Target, an antibiotic biosynthesis monooxygenase from Hyphomicrobiales: MSVNVIVQFKALAASLSAFQNIMEAVKVDLPKISGCRGVSVMQDLEDPCRYTLVEVWESQVRHAAHVESLVADGTWASIACHLDTQPSTGYFRTL

Starting nanobody: QVQLQESGGGLVQAGGSLRLSCAASGTTFRFLGGGWYRQAPGKERELVAGIASDGVTNYADSVKGRFTISRDNAKNTVYLQMNSLKPEDTAVYYCAVFRRGLSIRRPVDMYWGQGTQVTVSS

Here is the predicted structure of the unmutated complex.
Amino acid sequence: MSVNVIVQFKALAASLSAFQNIMEAVKVDLPKISGCRGVSVMQDLEDPCRYTLVEVWESQVRHAAHVESLVADGTWASIACHLDTQPSTGYFRTL
Amino acid sequence: QVQLQESGGGLVQAGGSLRLSCAASGTTFRFLGGGWYRQAPGKERELVAGIASDGVTNYADSVKGRFTISRDNAKNTVYLQMNSLKPEDTAVYYCAVFRRGLSIRRPVDMYWGQGTQVTVSS
Repeated sequence: MSVNVIVQFKALAASLSAFQNIMEAVKVDLPKISGCRGVSVMQDLEDPCRYTLVEVWESQVRHAAHVESLVADGTWASIACHLDTQPSTGYFRTL
Repeated sequence: QVQLQESGGGLVQAGGSLRLSCAASGTTFRFLGGGWYRQAPGKERELVAGIASDGVTNYADSVKGRFTISRDNAKNTVYLQMNSLKPEDTAVYYCAVFRRGLSIRRPVDMYWGQGTQVTVSS
């Protein structure tokens, strides 16, 4: 049974160009990760530093394992250095 | 609880050097990334240099070749060596430390220092 994962980011304004490049890479690469079925990357119409990702995964466990590998290899820290605030993540089932 | 102690700021002439230190207490640095950021009056906060848990670094173009970020895991400290300082480097410098979060909803916790003033006179 698949799950929806909603991730929200707020980038530093001075890092917006670098963060946009990261989000484009995520759009292309995340669907290639085992257990990920797709992603929609969305930018807020009023605040271009705010992004929302809607990801579809085979399971919450598969998404958590992917995030754990990003933390372990330093990728998450390299993304986090461009953020203004703590990102948020939620798990949702489609009804 | 993570506490960050920043030091090493001050007044320096153009062409001079300063070394900023950010000591983190309450956790071991080996599970954290970190970075140095700056904010000049009337400008937005910008990333100056970042360092990941695996040691990979990145730098803003404006400081590349002049600034070096490093860390000492035994002391839980992140350093910024600033050489060939210019008046445009004048800003409040903030360190940030990233630690592994306690829940799957927050995989990385971010902590910010209080800032240290760097003033470069001509």

The site combines a helical face of the target, running from Gln60 to Cys81, with the following loop around Gln86 and the strand carrying Thr89 and Tyr91. The nanobody meets it mainly through CDR3, helped by framework residues Tyr37 and Leu47. Numbering is sequential along each chain. All structures and binding effects described here are computed, and none has been measured. Each round mutates the template, meaning the best nanobody so far, and compares the variant with it.

In round 1, the S53Y variant is set against the template, and its predicted binding is indistinguishable. Ser53 in CDR2 grazes target Val71, and the tyrosine only brushes target Ala72 and Gly74. The larger ring apparently finds little to rest on, and the mutation is not kept.

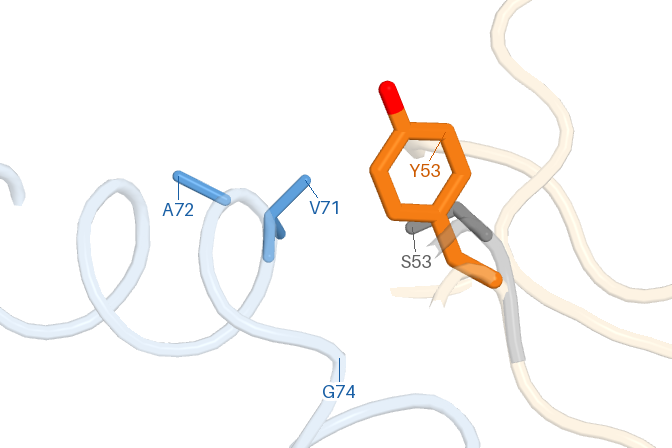
S53Y near target Val71, Ala72 and Gly74, with the old side chain gray, the new one orange and target residues blue, as in every close-up. These views use one predicted model apiece and draw its polar contacts as dashes; the text follows the consensus of the predictions, so the two can differ.

Under F98E and M110F in round 2, predicted binding is severely impaired. In CDR3, Phe98 lies against target Ala77, Ala80 and Cys81, while Met110 touches target Gln86 and hydrogen-bonds to it through the backbone. The variant cannot be placed reliably. A charge on that nonpolar patch could be costly, as could a rigid ring at 110, but the two effects are not separated.

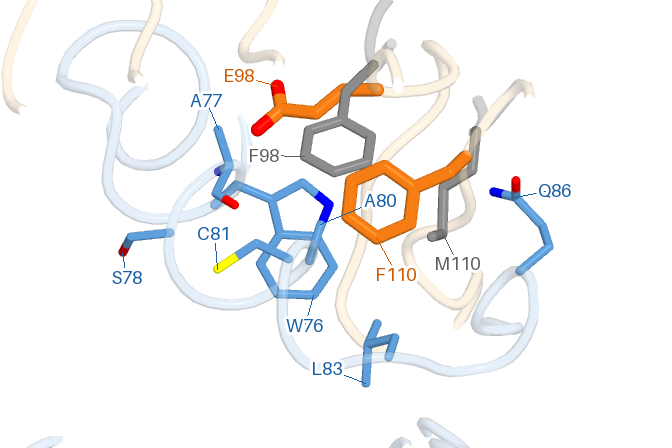
F98E and M110F, overlaid on the template's pose, near target Ala77, Ala80, Cys81 and Gln86.

For P107K in round 3, the predicted direction of binding is steeply downward. Pro107 in CDR3 rests on target Val67 and Trp76, whereas the lysine variant has no dependable binding position. Lysine probably suits these hydrophobic neighbors poorly, and it also removes proline's restraint on the loop.

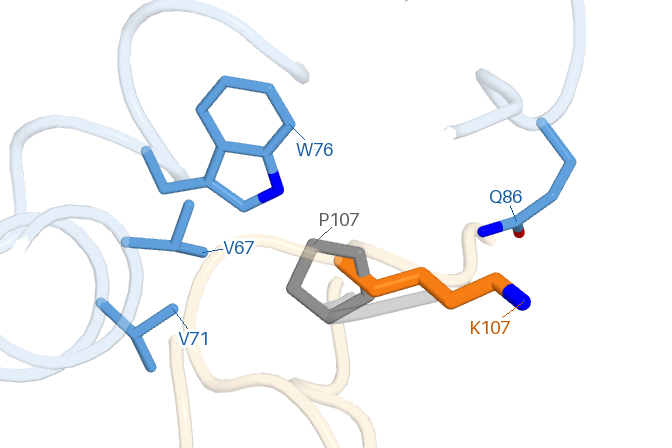
P107K, overlaid on the template's pose, near target Val67 and Trp76.

Round 4 examines D109Y, which diminishes predicted binding. Asp109 in CDR3 only skims target Gln86, yet with tyrosine the placement of the nanobody becomes uncertain. So faint a contact does not explain the loss.

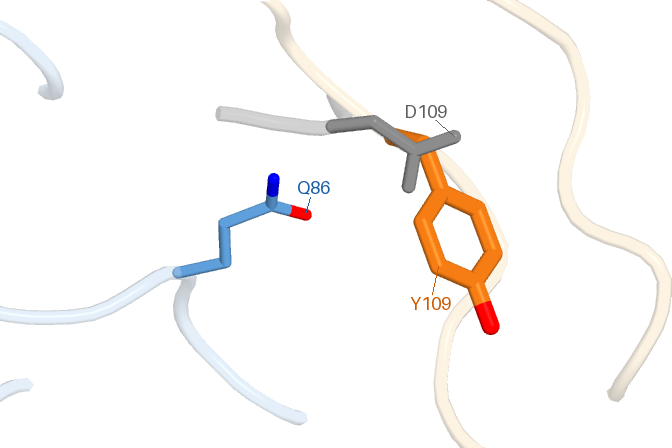
D109Y beside target Gln86.

In round 5, the variant with A52L and I104Y is predicted to be far inferior to the template. Ala52 in CDR2 lightly touches target Gly74 and Ala77, and Ile104 in CDR3 leans on target Gln60 and Tyr91. No trustworthy complex emerges. Both mutations add bulk, so crowding at either position is plausible.

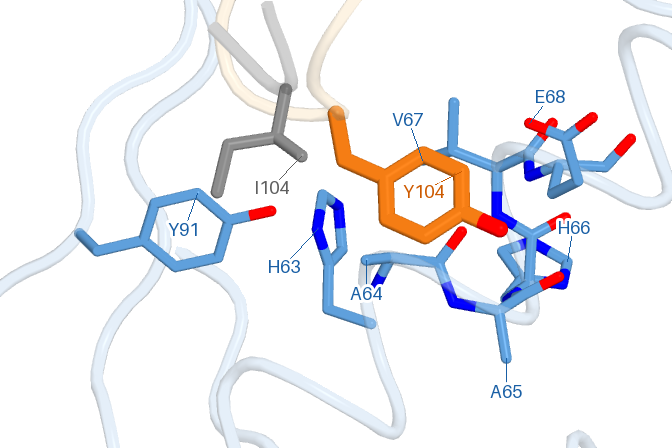
I104Y, overlaid on the template's pose, near target His63, Ala64 and Tyr91.

With R100Y and R105D in round 6, modelled binding is badly impaired, and the variant's position is unresolved. In the template's CDR3, Arg100 forms a salt bridge with target Glu68, and Arg105 makes a main-chain hydrogen bond with target Thr89. Tyrosine cannot supply that ion pair, and aspartate reverses a second positive charge in the loop. Either change may be responsible.

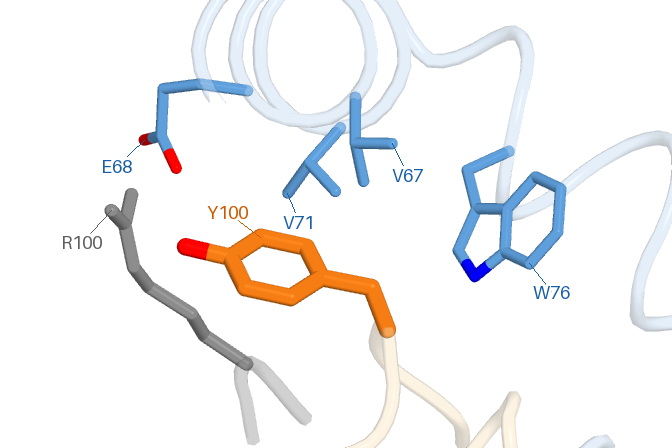
R100Y, overlaid on the template's pose, near target Glu68, Val71 and Trp76.

Round 7 combines V108L and D109E, and predicted binding moves upward. Val108 in CDR3 touches target Trp76 and makes a backbone hydrogen bond to Gln86. Leucine lacks that bond but spans target Trp76, Ala80 and Pro87, while Glu109 remains at the fringe of Gln86. Elsewhere, binder Glu44 reaches target Ala13, binder Met110 reaches target Thr85, and binder Arg106 leaves target Gln86. Broader hydrophobic coverage is a likely contributor, although neither mutation is tested alone. Both enter the template.

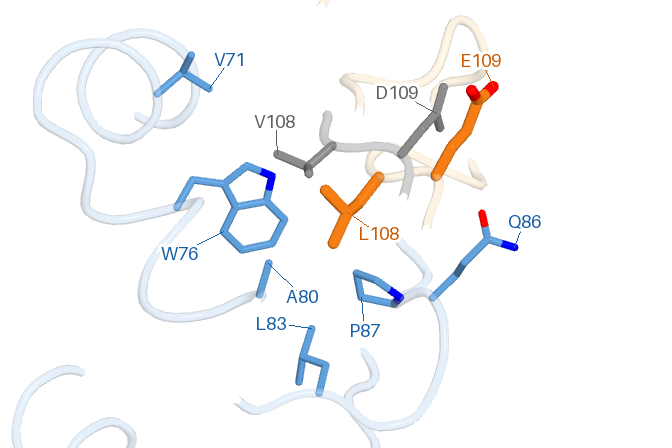
V108L and D109E near target Trp76, Ala80, Gln86 and Pro87.

Round 8 examines N58L with E109F, and predicted binding is greatly diminished. Asn58 in CDR2 has no lasting contact with the target, and Glu109 only a marginal one with target Gln86. The variant has no credible docked arrangement, which these contacts do not account for.

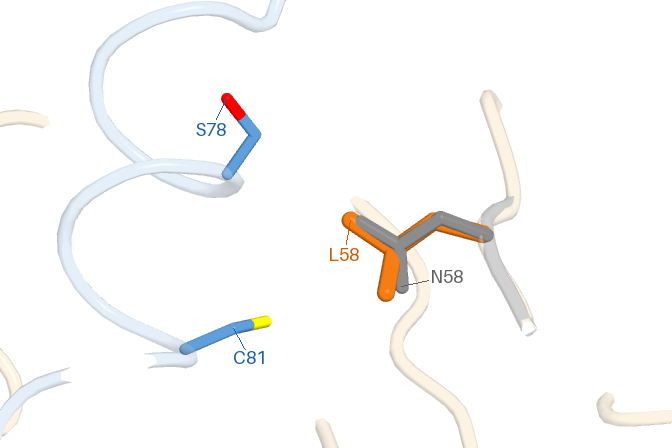
N58L, overlaid on the template's pose, with target Ser78 and Cys81.

In round 9, the variant carrying D54S and E109F is likewise computed to be far inferior. Asp54 in CDR2 just reaches target Asp73 and Gly74, and the variant again cannot be positioned with confidence. E109F is common to this round and the previous one, which casts suspicion on the phenylalanine without isolating it.

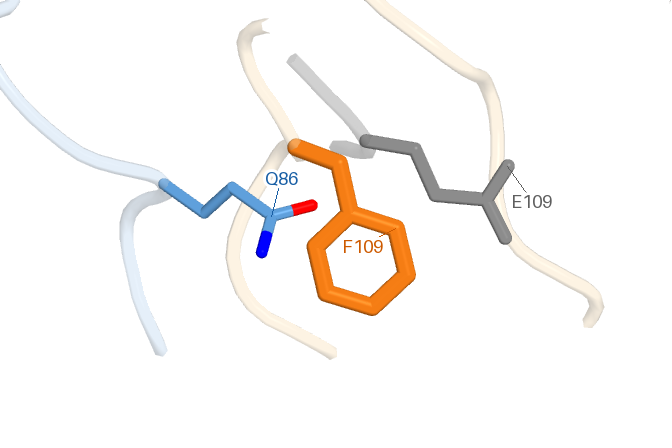
E109F, overlaid on the template's pose, beside target Gln86.

Under P107L in round 10, predicted binding is impaired. In the current template Pro107 only grazes target Thr89, whereas leucine sits against both Val67 and Thr89 of the target. Added contact therefore brings no benefit. Together with the lysine result, this suggests that proline matters for the shape it gives CDR3.

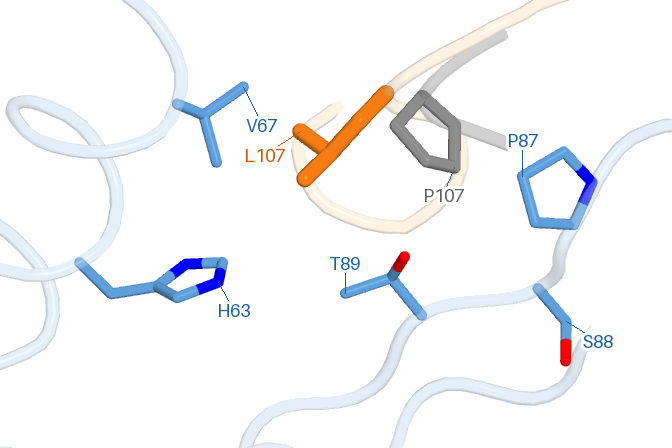
P107L near target Val67 and Thr89.

For I104N with L108I in round 11, the predicted trend is downward. Asn104 retains isoleucine's contact with target Tyr91 and adds a hydrogen bond to target Gln60. Ile108 stays on target Trp76 but exchanges Ala80 and Pro87 for Val67 and Val71. The nanobody shifts, and its Tyr37 leaves target Leu12 and moves its hydrogen bond from the backbone of Cys81 to that of Ala77. With gains and losses mixed, the contacts identify no single cause.

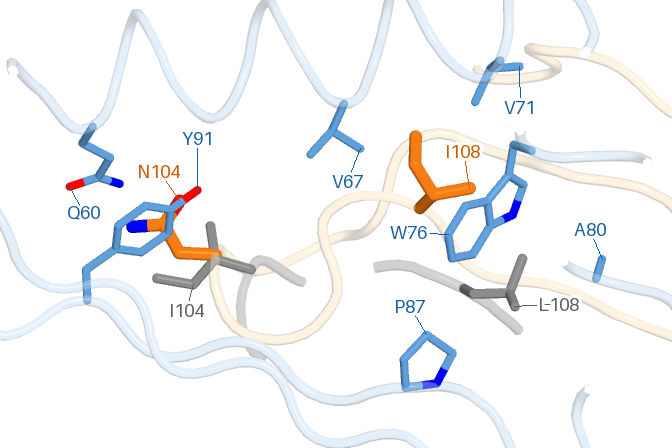
I104N and L108I near target Gln60, Val67, Val71, Trp76 and Tyr91.

Round 12 examines M110N, which sharply diminishes predicted binding. Met110 lies along target Leu83, Thr85 and Gln86, with a backbone hydrogen bond to Gln86. The asparagine variant yields no reliable complex. A short polar side chain presumably cannot cover this loop as the long, flexible methionine does.

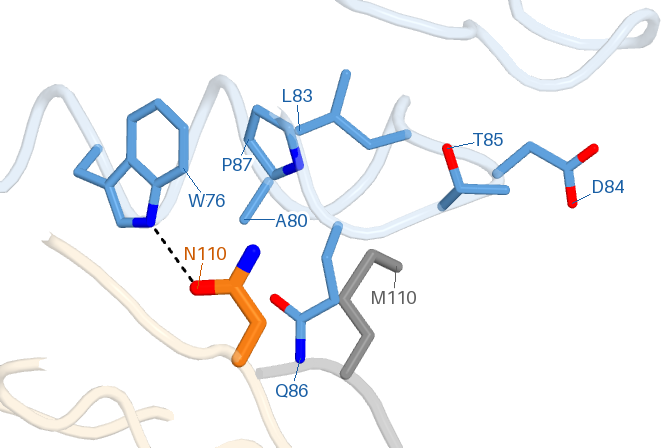
M110N near target Leu83, Thr85 and Gln86.

In round 13, the variant with L32F and R100N is far inferior in predicted binding, and its placement is doubtful. Leu32 in CDR1 rests on target Val71, where a ring may not fit, and asparagine cannot replace the salt bridge from Arg100 to target Glu68. Both variants lacking Arg100 fare badly, though each carries a second mutation.

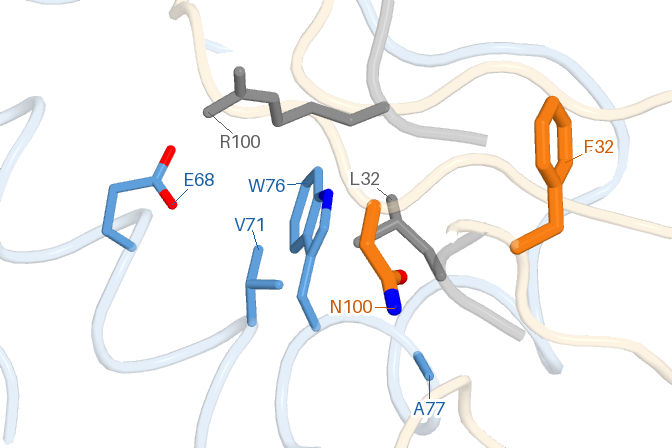
L32F and R100N, overlaid on the template's pose, near target Glu68 and Val71.

With V56N in round 14, predicted binding is improved. Neither valine nor asparagine at this CDR2 position makes a persistent contact with the target at this stage, so the contacts leave the gain unexplained. Asn56 is carried forward.

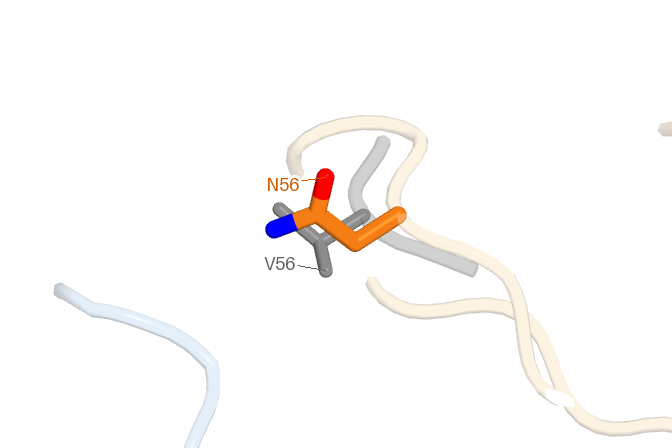
V56N, with no target residue close enough to be drawn.

Round 15 pairs D54N with I104P, and the predicted direction is upward. Position 54 trades a glancing contact with target Asp73 for one with Ala72. Ile104 lies against target Gln60, Ala64 and Tyr91, whereas proline only skims Gln60 and Tyr91.

The nanobody also repositions. Its Leu32 gains target Glu68, and its framework residues Tyr37 and Arg45 hydrogen-bond to the backbone of target Ala77 and Ala80, respectively. Tyr37 gives up target Leu12 and its bond to Cys81, and binder Glu44 leaves target Ala13. Removing a negative charge near Asp73 or stiffening CDR3 could favor this arrangement, but the credit cannot be divided. Both mutations join the template.

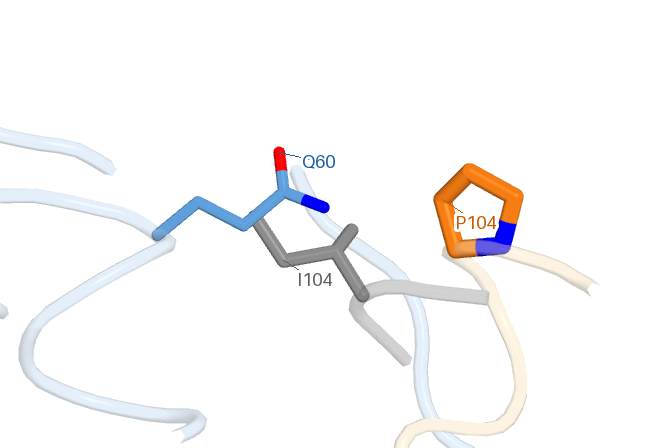
I104P beside target Gln60, with the previous binder overlaid on the new pose.

Round 16 examines L108N, and predicted binding is strongly diminished. Leu108 now covers target Val67, Val71 and Trp76, of which asparagine keeps only Trp76. The contacts newly gained by binder Leu32, Tyr37 and Arg45 also disappear. This patch appears to need a hydrophobic partner, which may steady the wider interface.

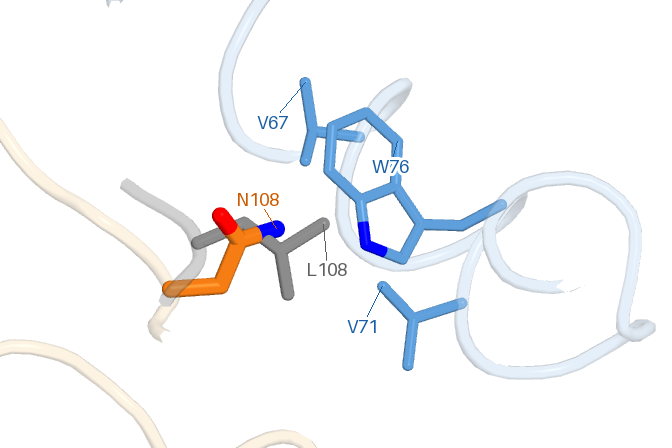
L108N near target Val67, Val71 and Trp76.

In round 17, the L32M variant is predicted to be far inferior to the template. Leu32 contacts target Glu68 and Val71, while methionine contacts Val71 and Trp76. The nanobody shifts, returning its Tyr37 to target Leu12 and Cys81 and breaking the hydrogen bonds from its Arg45 to target Ala80 and Cys81. Leucine's compact, branched shape seems to matter beyond hydrophobicity alone.

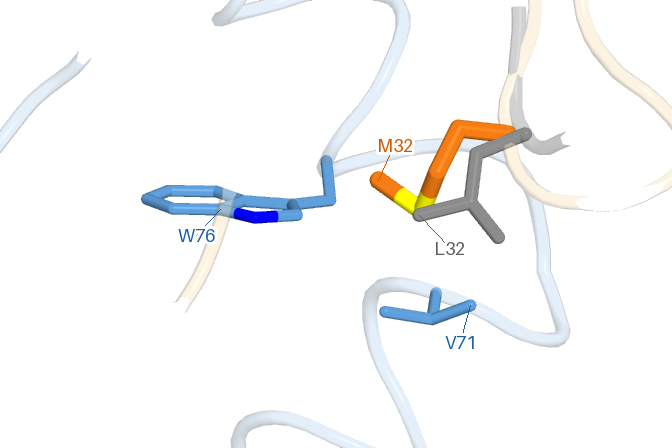
L32M near target Val71 and Trp76, with the template overlaid on the variant's pose.

Under F98I in round 18, computed binding is severely impaired. Phe98 spans target Val71, Trp76, Ala77 and Ala80, but isoleucine reaches only Ala80. The framework again slides back toward target Leu12 and Cys81, losing its hydrogen bonds to Ala77 and Ala80. The broad aromatic ring probably fills a space that a smaller aliphatic group cannot.

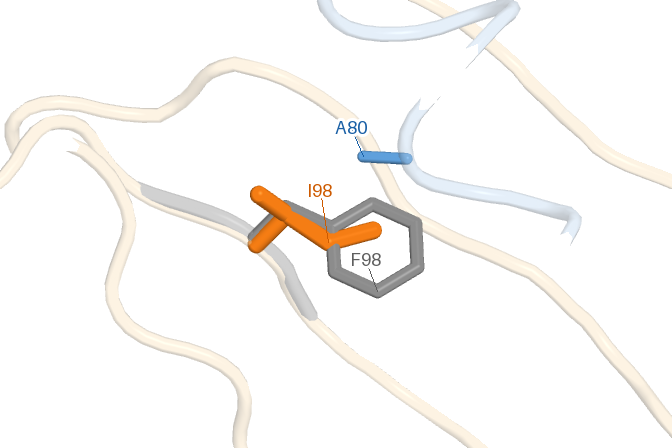
F98I beside target Ala80, with the template overlaid on the variant's pose.

For E109S in round 19, predicted binding falls steeply. Glutamate and serine both make only slight contact with target Gln86, yet binder Arg45 loses its hydrogen bonds to target Ala80 and Cys81, and binder Met110 leaves target Leu83. Every variant without an acid at 109 fares worse, suggesting an indirect role for the charge, perhaps in organizing CDR3.

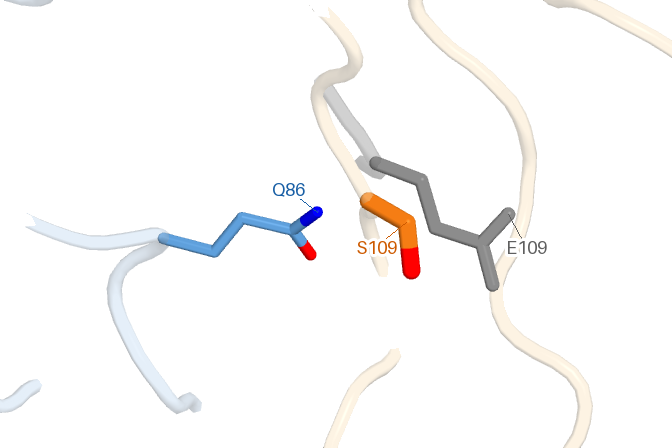
E109S beside target Gln86.

The best design is the template from round 15, which carries D54N, V56N, I104P, V108L and D109E. It is predicted to bind far better than the starting nanobody, and its interface is modelled with confidence. In this complex, binder Asn56 hydrogen-bonds to the backbone of target Ala72.

Final nanobody: QVQLQESGGGLVQAGGSLRLSCAASGTTFRFLGGGWYRQAPGKERELVAGIASNGNTNYADSVKGRFTISRDNAKNTVYLQMNSLKPEDTAVYYCAVFRRGLSPRRPLEMYWGQGTQVTVSS

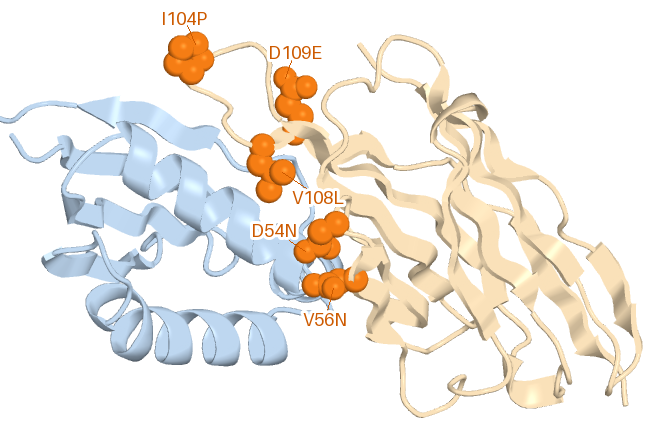
The final complex, with the target pale blue, the binder pale orange and side chains that differ from the start shown as orange spheres.

The predictions favor a binder that covers the target's nonpolar patch of Val67, Val71, Trp76, Ala77 and Ala80, using phenylalanine at 98 and leucine at 32 and 108. Around this core, they favor methionine at 110 along target Leu83 and Gln86, arginine at 100 opposite target Glu68, and framework Tyr37 and Arg45 bonding to the target backbone between Ala77 and Leu83. Proline at 107 and an acid at 109 are preferred despite modest direct contact. Asparagine is favored at 56, while Asn54 and Pro104 are supported only as a pair. The predictions argue against short polar side chains at 108 or 110, loss of the ring at 98, methionine at 32, and replacing Pro107 or the acid at 109, even with a side chain that offers more surface.